# Shaping a minibinder for a Nostoc hydrolase

Our target is 1,4-dihydroxy-2-naphthoyl-CoA hydrolase from Nostoc sp.

Target sequence: MPFTYHRTINFQDTDAAGVVYFANILSICHEGYEASLRTSGISLKEFFTNPSMAFPIVHASVDFLRPLFCGAQVIISLVPQKIGAEKFEINYEIYLADVLVAKAVTRHVCIDANTRSKQELSMEIIQWLDGYRKDTEEVERRKAREVV

Starting binder: SRRMEVHNVELDGRRYLAAPIEELGPREFVVDLFDLFGRYLSRRVIVAEAPFPEDDDEFVAVNVRER

Modelled complex:
């Protein structure tokens, strides 16, 4: 199932035009990513300070569909997905009152921070990926049980 | 709808994410810079030493041009 993160848009999230811009969307999405890691049992201190394993962002994009203003209460849905032995991607959807207002993608690579070499995703990240994957099988199993 | 992207760049031996806002000339951009964890740092004018690579695991060296 996707992870969901509830967030109110604060004044500091908006720019001189009074709207949330690309820079702030990326930051807000990262909050959701952090929340999903913590909820799966990952220590954020250890995760973001590990000298032998890091997951920097190598690419990101944001699709803006509608402006967001201070005071908006958004729901951020995120789905992580393994895209290779050393890489994963997070797909974000941002909703205001059930209306999709933005989409974002971040792509992360696992590296040894000491050598800067790519390395395979850790078991910890694999477990996180499995926990928030789009769970078509779980939905189907639940529906089958409900047909009694 | 509008789409914005970031690219991996190297400035003064350090890695960053750069989001092009406006193209001022060949490989010259106004960008928003972020650290590799998505924290916003500043808005700068940069000159890229090469086109942004297709492989998102790669980066391009850039220089700041504001004087």
């Amino acid at each position: 199932m996707p992870f969901t993160y509830h967030r109110t848009i604060n004044f500091q999230d908006t720019d001189a035009a009074g709207v949330v811009y690309f820079a702030n969307i990326l930051s807000i999405c990262h909050e959701g990513y952090e929340a999903s890691l913590r909820t799966s049992g990952i220590s954020l201190k250890e995760f973001f300070t590990n000298p032998s394993m890091a997951f920097p962002i190598v690419h990101a994009s944001v699709d803006f569909l509608r402006p967001l203003f201070c005071g908006a209460q958004v729901i951020i849905s995120l789905v992580p997905q393994k895209i290779g032995a050393e890489k994963f991607e997070i797909n974000y959807e941002i909703y205001l009152a059930d209306v999709l207002v933005a989409k974002a993608v971040t792509r992360h690579v696992c590296i040894d921070a000491n050598t800067r070499s790519k390395q395979e995703l850790s078991m910890e990240i694999i477990q996180w990926l499995d926990g928030y994957r789009k769970d078509t099988e779980e939905v189907e199993r639940r529906k089958a049980r409900e047909v009694v | 709808s509008r789409r914005m992207e970031v690219h991996n760049v190297e400035l003064d031996g350090r890695r960053y994410l750069a989001a092009p806002i406006e193209e001022l000339g060949p490989r010259e951009f106004v960008v928003d810079l972020f650290d590799l964890f998505g924290r916003y740092l500043s808005r700068r004018v940069i000159v890229a030493e090469a086109p942004f690579p297709e492989d998102d695991d790669e980066f391009v060296a850039v220089n700041v041009r504001e004087r």

Every structure and outcome here is computed, and none comes from a measurement.

## The helical patch and the strand edge

We begin with R15S+F34E. In the starting binder, our reference, R15 sits near the like charge of target R116, while F34 rests against target F22, A23 and L26. The variant is predicted to be deleterious. S15 hydrogen-bonds to target R116, but E34 only grazes target A23. Putting a carboxylate beside a hydrophobic patch probably costs more than that bond returns, though the two effects are mixed.

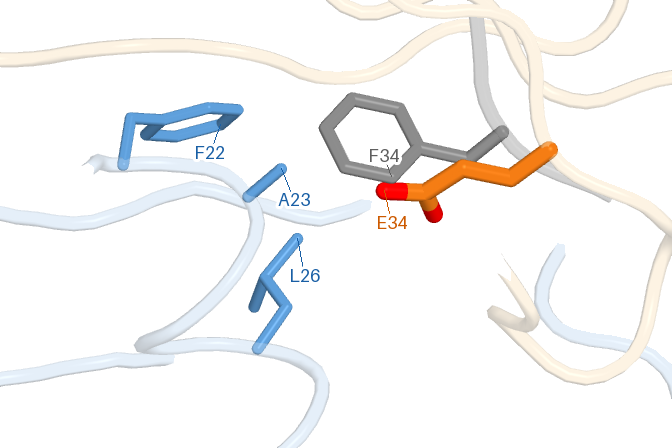
F34E, with the old side chain in gray, the new one in orange, and target F22, A23 and L26 in blue. Each close-up shows one of several predicted models, with close polar atoms joined by dashes; some don't hold up in repeat predictions, and the text doesn't count them.

Now take S1V, at the binder's tip, where serine leans on target L65. It scores below the reference. Valine keeps that contact, but binder R3 loses its hydrogen bond to target S61, and M4 changes partners. The branched side chain may unsettle the neighboring strand.

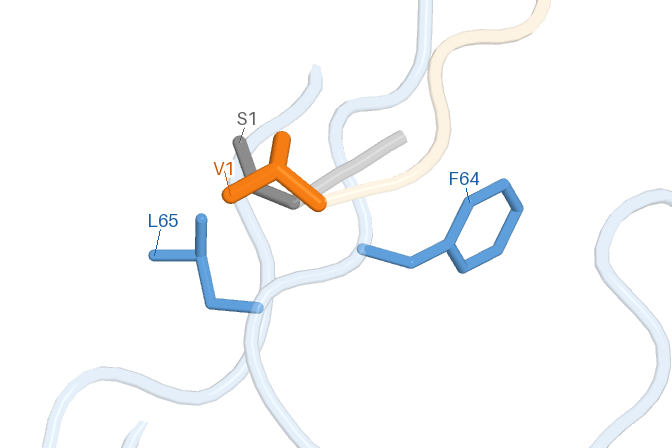
S1V beside target F64 and L65.

What about F37N+E58D? Binder F37 touches target F48 and makes a backbone hydrogen bond to target H30, while E58 has no lasting partner. The pair scores slightly above the reference and takes its place. N37 keeps the bond and gives up the F48 contact, and D58 remains free, so the contacts leave this small gain unexplained.

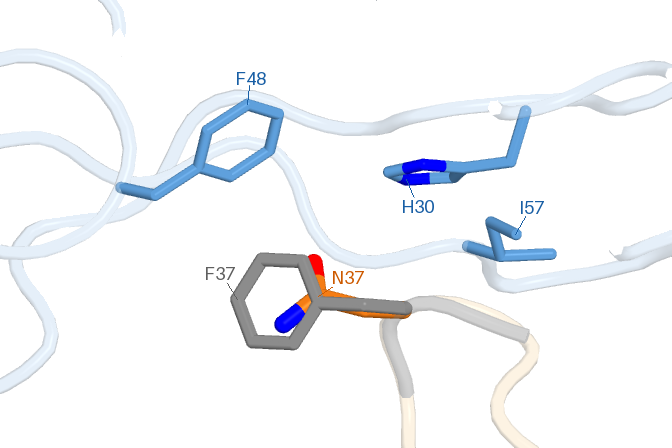
F37N near target H30, F48 and I57.

Next comes S1M+M4Q+D32Y+L36W. Binder S1 meets target L65, M4 lies against target F22 and F64, D32 hydrogen-bonds to target Y21, and L36 covers target P56. Together, the replacements are predicted to be deleterious. All those contacts survive, and W36 even reaches target I111 and A113, but binder R43 and D56 lose their polar links to target Y21 and R107. Those losses, or a polar glutamine between aromatic rings, could be responsible.

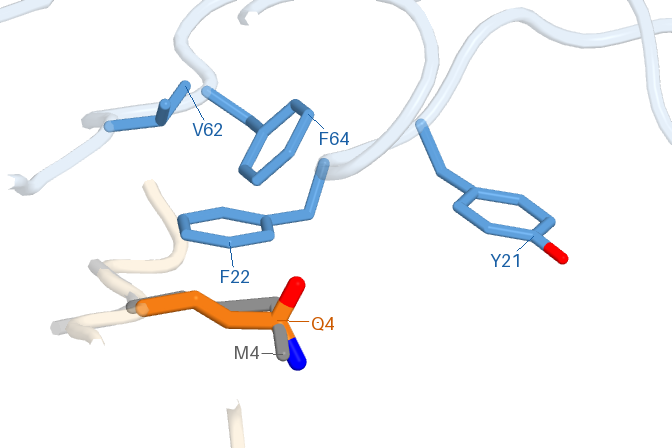
M4Q among target Y21, F22, V62 and F64.

## Around target R116 and V58

Consider R15P, which removes the binder's positive charge next to target R116. It is predicted to be neutral, and the reference stays. Proline only brushes R116, while binder A19 and F34 slip away from target F22. Either the repulsion matters little, or its relief is offset by a proline in a strand.

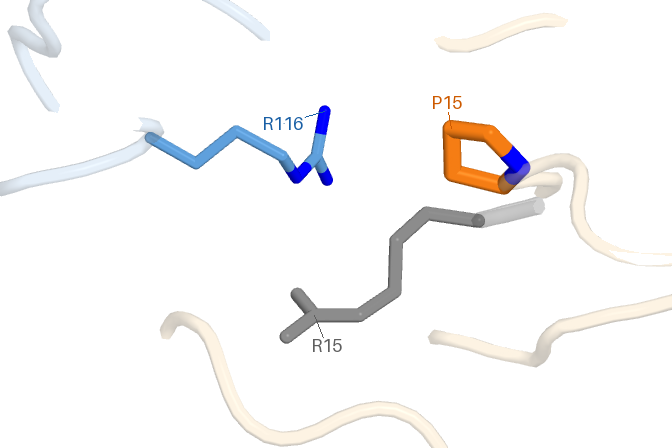
R15P next to target R116.

E5R+R15P+N37F combines that proline with replacements of binder E5, which touches target H59, and N37, whose backbone bonds to target H30. This variant scores below the reference. R5 loses the histidine and skims target A60 and S61, while F37 keeps the backbone bond and meets target P56. Since R15P alone is neutral, suspicion falls on the other two replacements or on the combination.

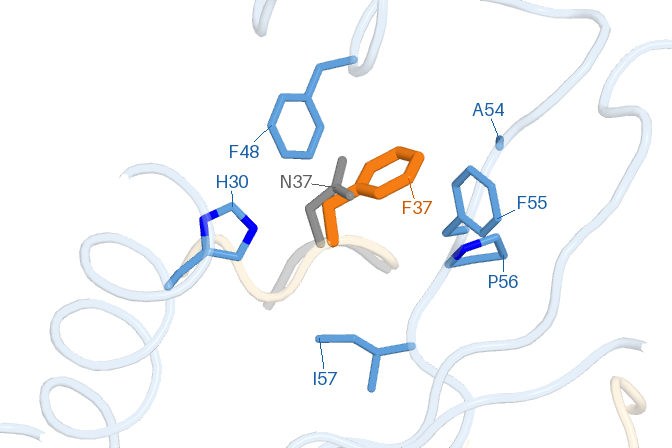
N37F with target H30, F48, P56 and I57 among its neighbors.

In S1G+N8L, we replace the binder serine beside target L65 and an asparagine in faint contact with target I57 and V58. The pair is predicted to be slightly beneficial, and we carry both forward. Neither new residue makes much contact, but binder F59 now settles against target P56 and I111, and D32 against target Y21. The benefit may therefore be indirect.

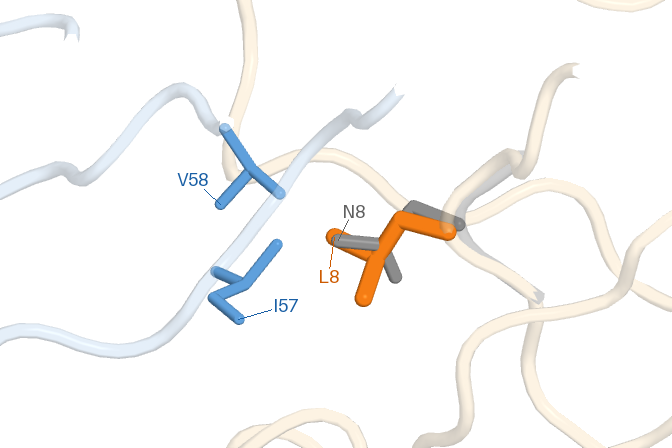
N8L alongside target I57 and V58.

## The hydrophobic surfaces at target F22 and I111

We turn to M4F+E5R+F59L. Binder M4 contacts target F22, E5 lightly skirts target H59 through S61, and F59 lies across target P56, V58 and I111. The variant scores level with the reference, which we keep. F4 and R5 repeat their predecessors' contacts, while L59 shifts to target V109, I111 and K118. We cannot tell whether each replacement is harmless or opposing effects cancel.

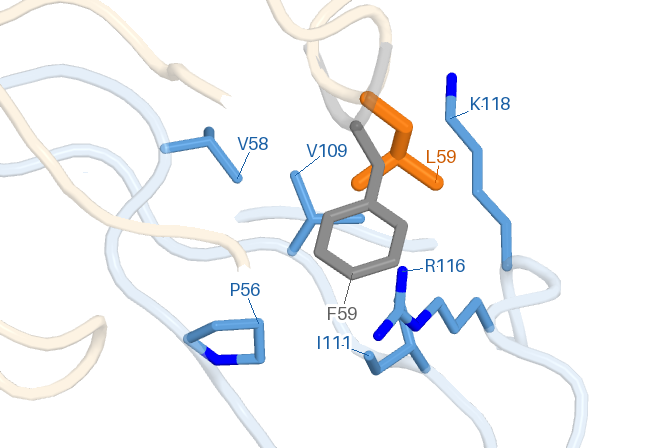
F59L amid target P56, V58, V109, I111, R116 and K118.

F34L returns us to the binder ring that rests on target F22, A23 and L26. This replacement is predicted to be beneficial and enters the reference. Leucine makes only light contact with A23 and L26, so added packing cannot be the explanation. Recall that glutamate also loses contact here, in a variant that fares worse. The site seems to favor a smaller side chain that stays nonpolar.

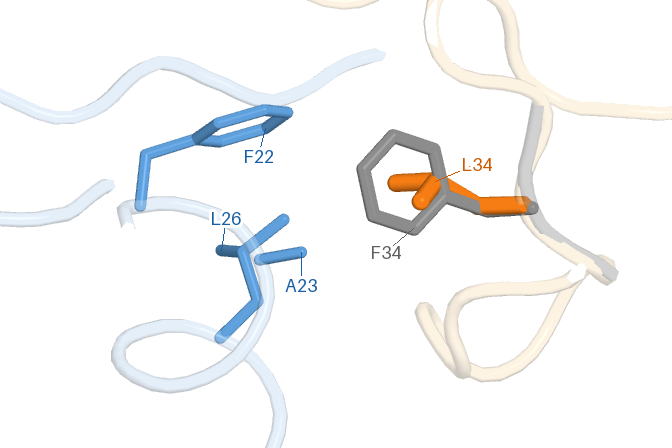
F34L facing target F22, A23 and L26.

Now look at G1S+V6T+F59L. Binder G1 hovers near target F64 and L65, V6 pairs its backbone with target A60, and F59 touches target P56, V58, I111 and R116. The variant scores above the reference, so all three are kept. S1 regains target L65, and L59 again moves toward target V109 and K118. T6 meets target F22 and adds a hydrogen bond to the backbone of A60. Threonine offers valine's strand-friendly branching plus a hydroxyl, which plausibly suits a strand edge, but its contribution is not isolated.

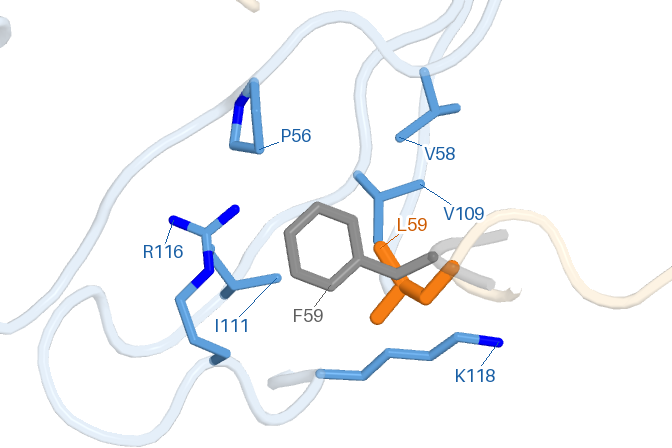
F59L shown against target P56, V58, V109, I111, R116 and K118.

## The binder's loops

Our next variant is R15Y+L36T+R39F+D56P. Of these binder residues, only L36 holds a steady contact, lying on target P56 and pairing its backbone with target I57. The set is predicted to be beneficial and becomes the reference. T36 preserves both interactions, Y15 lies along target R116, F39 reaches target S27 and H30, and P56 of the binder stays free. Binder D58 also gains a salt bridge to target K118. Aromatic rings stack well with arginine and histidine, so the gain may come from engaging two idle positions.

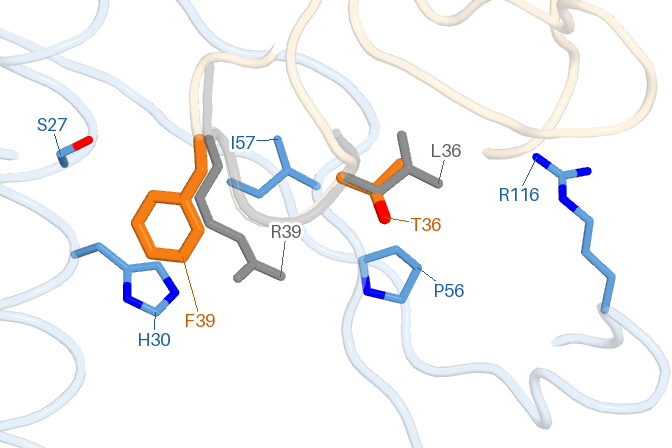
L36T and R39F with target S27, H30, P56, I57 and R116.

F39R+L59F restores two starting residues. Binder F39 currently touches target S27 and H30, and L59 sits among target V109, I111, R116 and K118. The pair scores slightly below the reference. R39 finds no stable partner, while F59 meets only target P56 and I111 and lacks leucine's backbone hydrogen bond to R116. Either loss could explain the small decline.

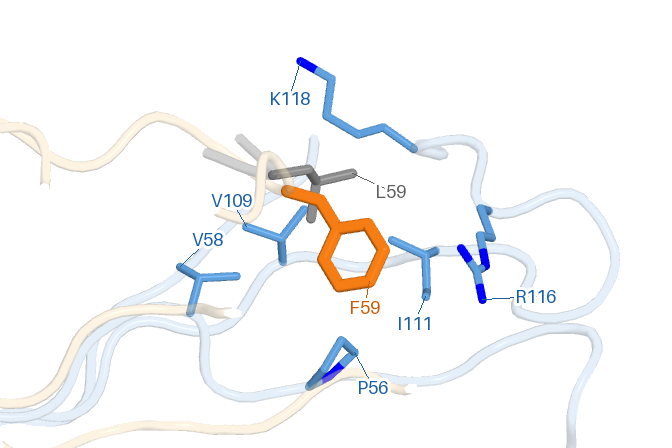
L59F surrounded by target P56, V58, V109, I111, R116 and K118.

## The binder's strands

With E5Y+D32F, two acids become aromatic. Binder E5 touches and hydrogen-bonds to target H59, and D32 does the same with target Y21 while also contacting target F22. The variant is predicted to be deleterious. Y5 moves to target S61, and F32 stays against Y21 without bonding to it. Binder R43 loses its bond to that tyrosine as well. Extra ring surface seems a poor trade for these polar interactions.

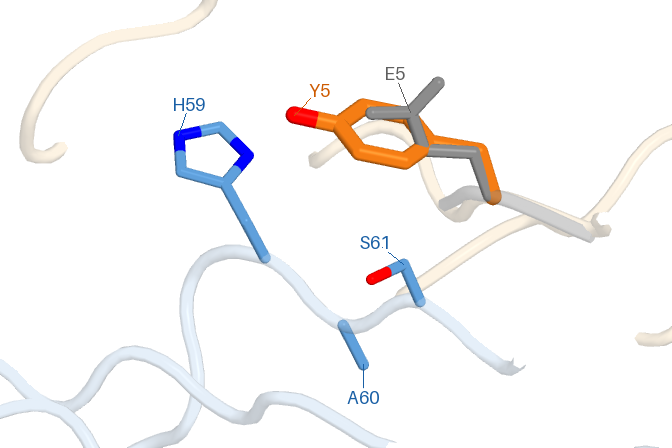
E5Y opposite target H59, A60 and S61.

In R2F+Y15L, we replace a binder arginine that pairs its backbone with target F64 and the tyrosine lying along target R116. The result scores about the same as the reference and is not adopted. F2 retains the pairing and adds side-chain contact with F64, while L15 still meets R116. Both positions appear tolerant, and an added contact need not bring a gain.

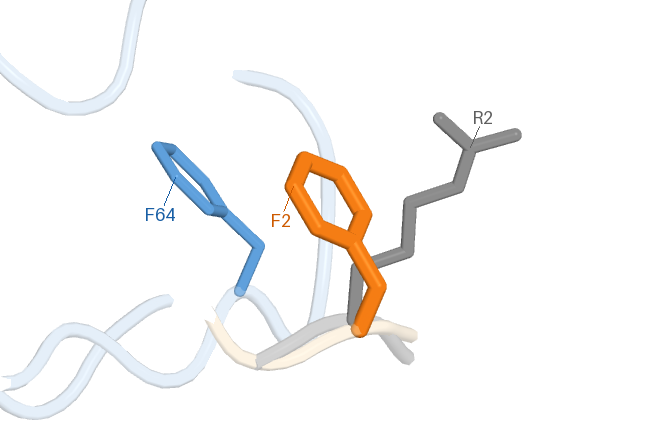
R2F beside target F64.

L17Q changes a binder leucine that nestles against target I57 and V58. It scores below the reference. Glutamine keeps both contacts and even hydrogen-bonds to the target backbone there. The likely cost is taking an amide out of water and placing it on a nonpolar surface, which the new bonds may not repay.

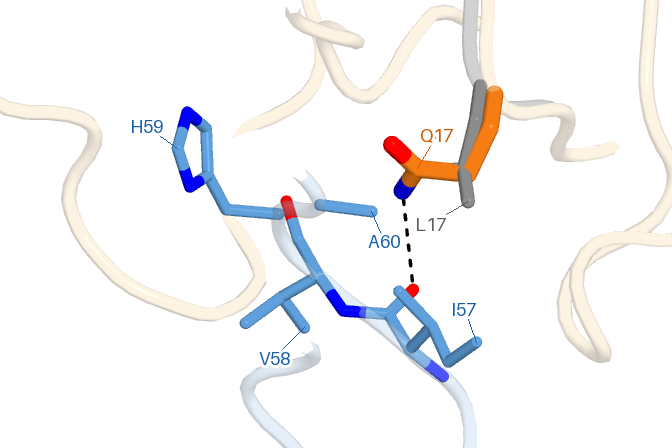
L17Q along target I57, V58, H59 and A60.

## The interface as a whole

The best design carries V6T+N8L+R15Y+F34L+L36T+F37N+R39F+D56P+E58D+F59L. It scores far above the start, and its interface is predicted with confidence.

Final binder: SRRMETHLVELDGRYYLAAPIEELGPREFVVDLLDTNGFYLSRRVIVAEAPFPEDPDDLVAVNVRER

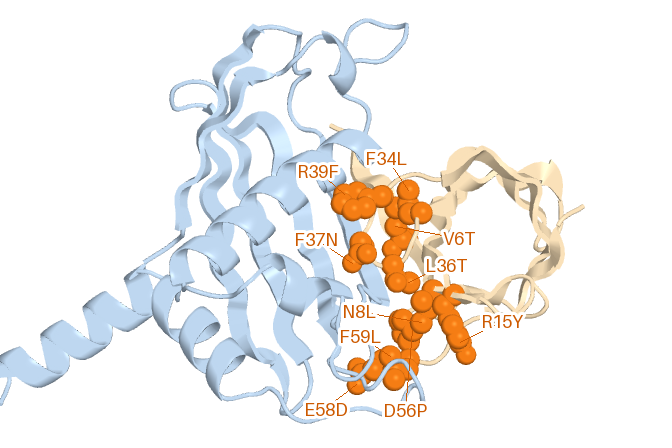
The final complex, with the target in pale blue, the binder in pale orange, and side chains that differ from the start as orange spheres.

So what does this target want? The predictions favor a framework of backbone hydrogen bonds, joining binder positions 2, 4, 6 and 36 to target F64, V62, A60 and I57. Around it, single replacements give the clearest preferences: leucine over glutamine at binder position 17, leucine over phenylalanine at 34, and serine over valine at 1.

Evidence from combined replacements is less certain. On the binder, it favors a hydrophobic side chain at 4, threonine at 6, an aromatic ring at 39, leucine at 59, and tyrosine or leucine at 15. The favored model also keeps polar links from binder R3 to target D63, from E5 to target H59, from D32 and R43 to target Y21, and from D58 to target K87 and K118.

The predictions argue against putting charges or amides on the hydrophobic patches, and against trading the hydrogen-bonding acids at binder positions 5 and 32 for rings. They favor matching each side chain to the local chemistry over simply adding contacts.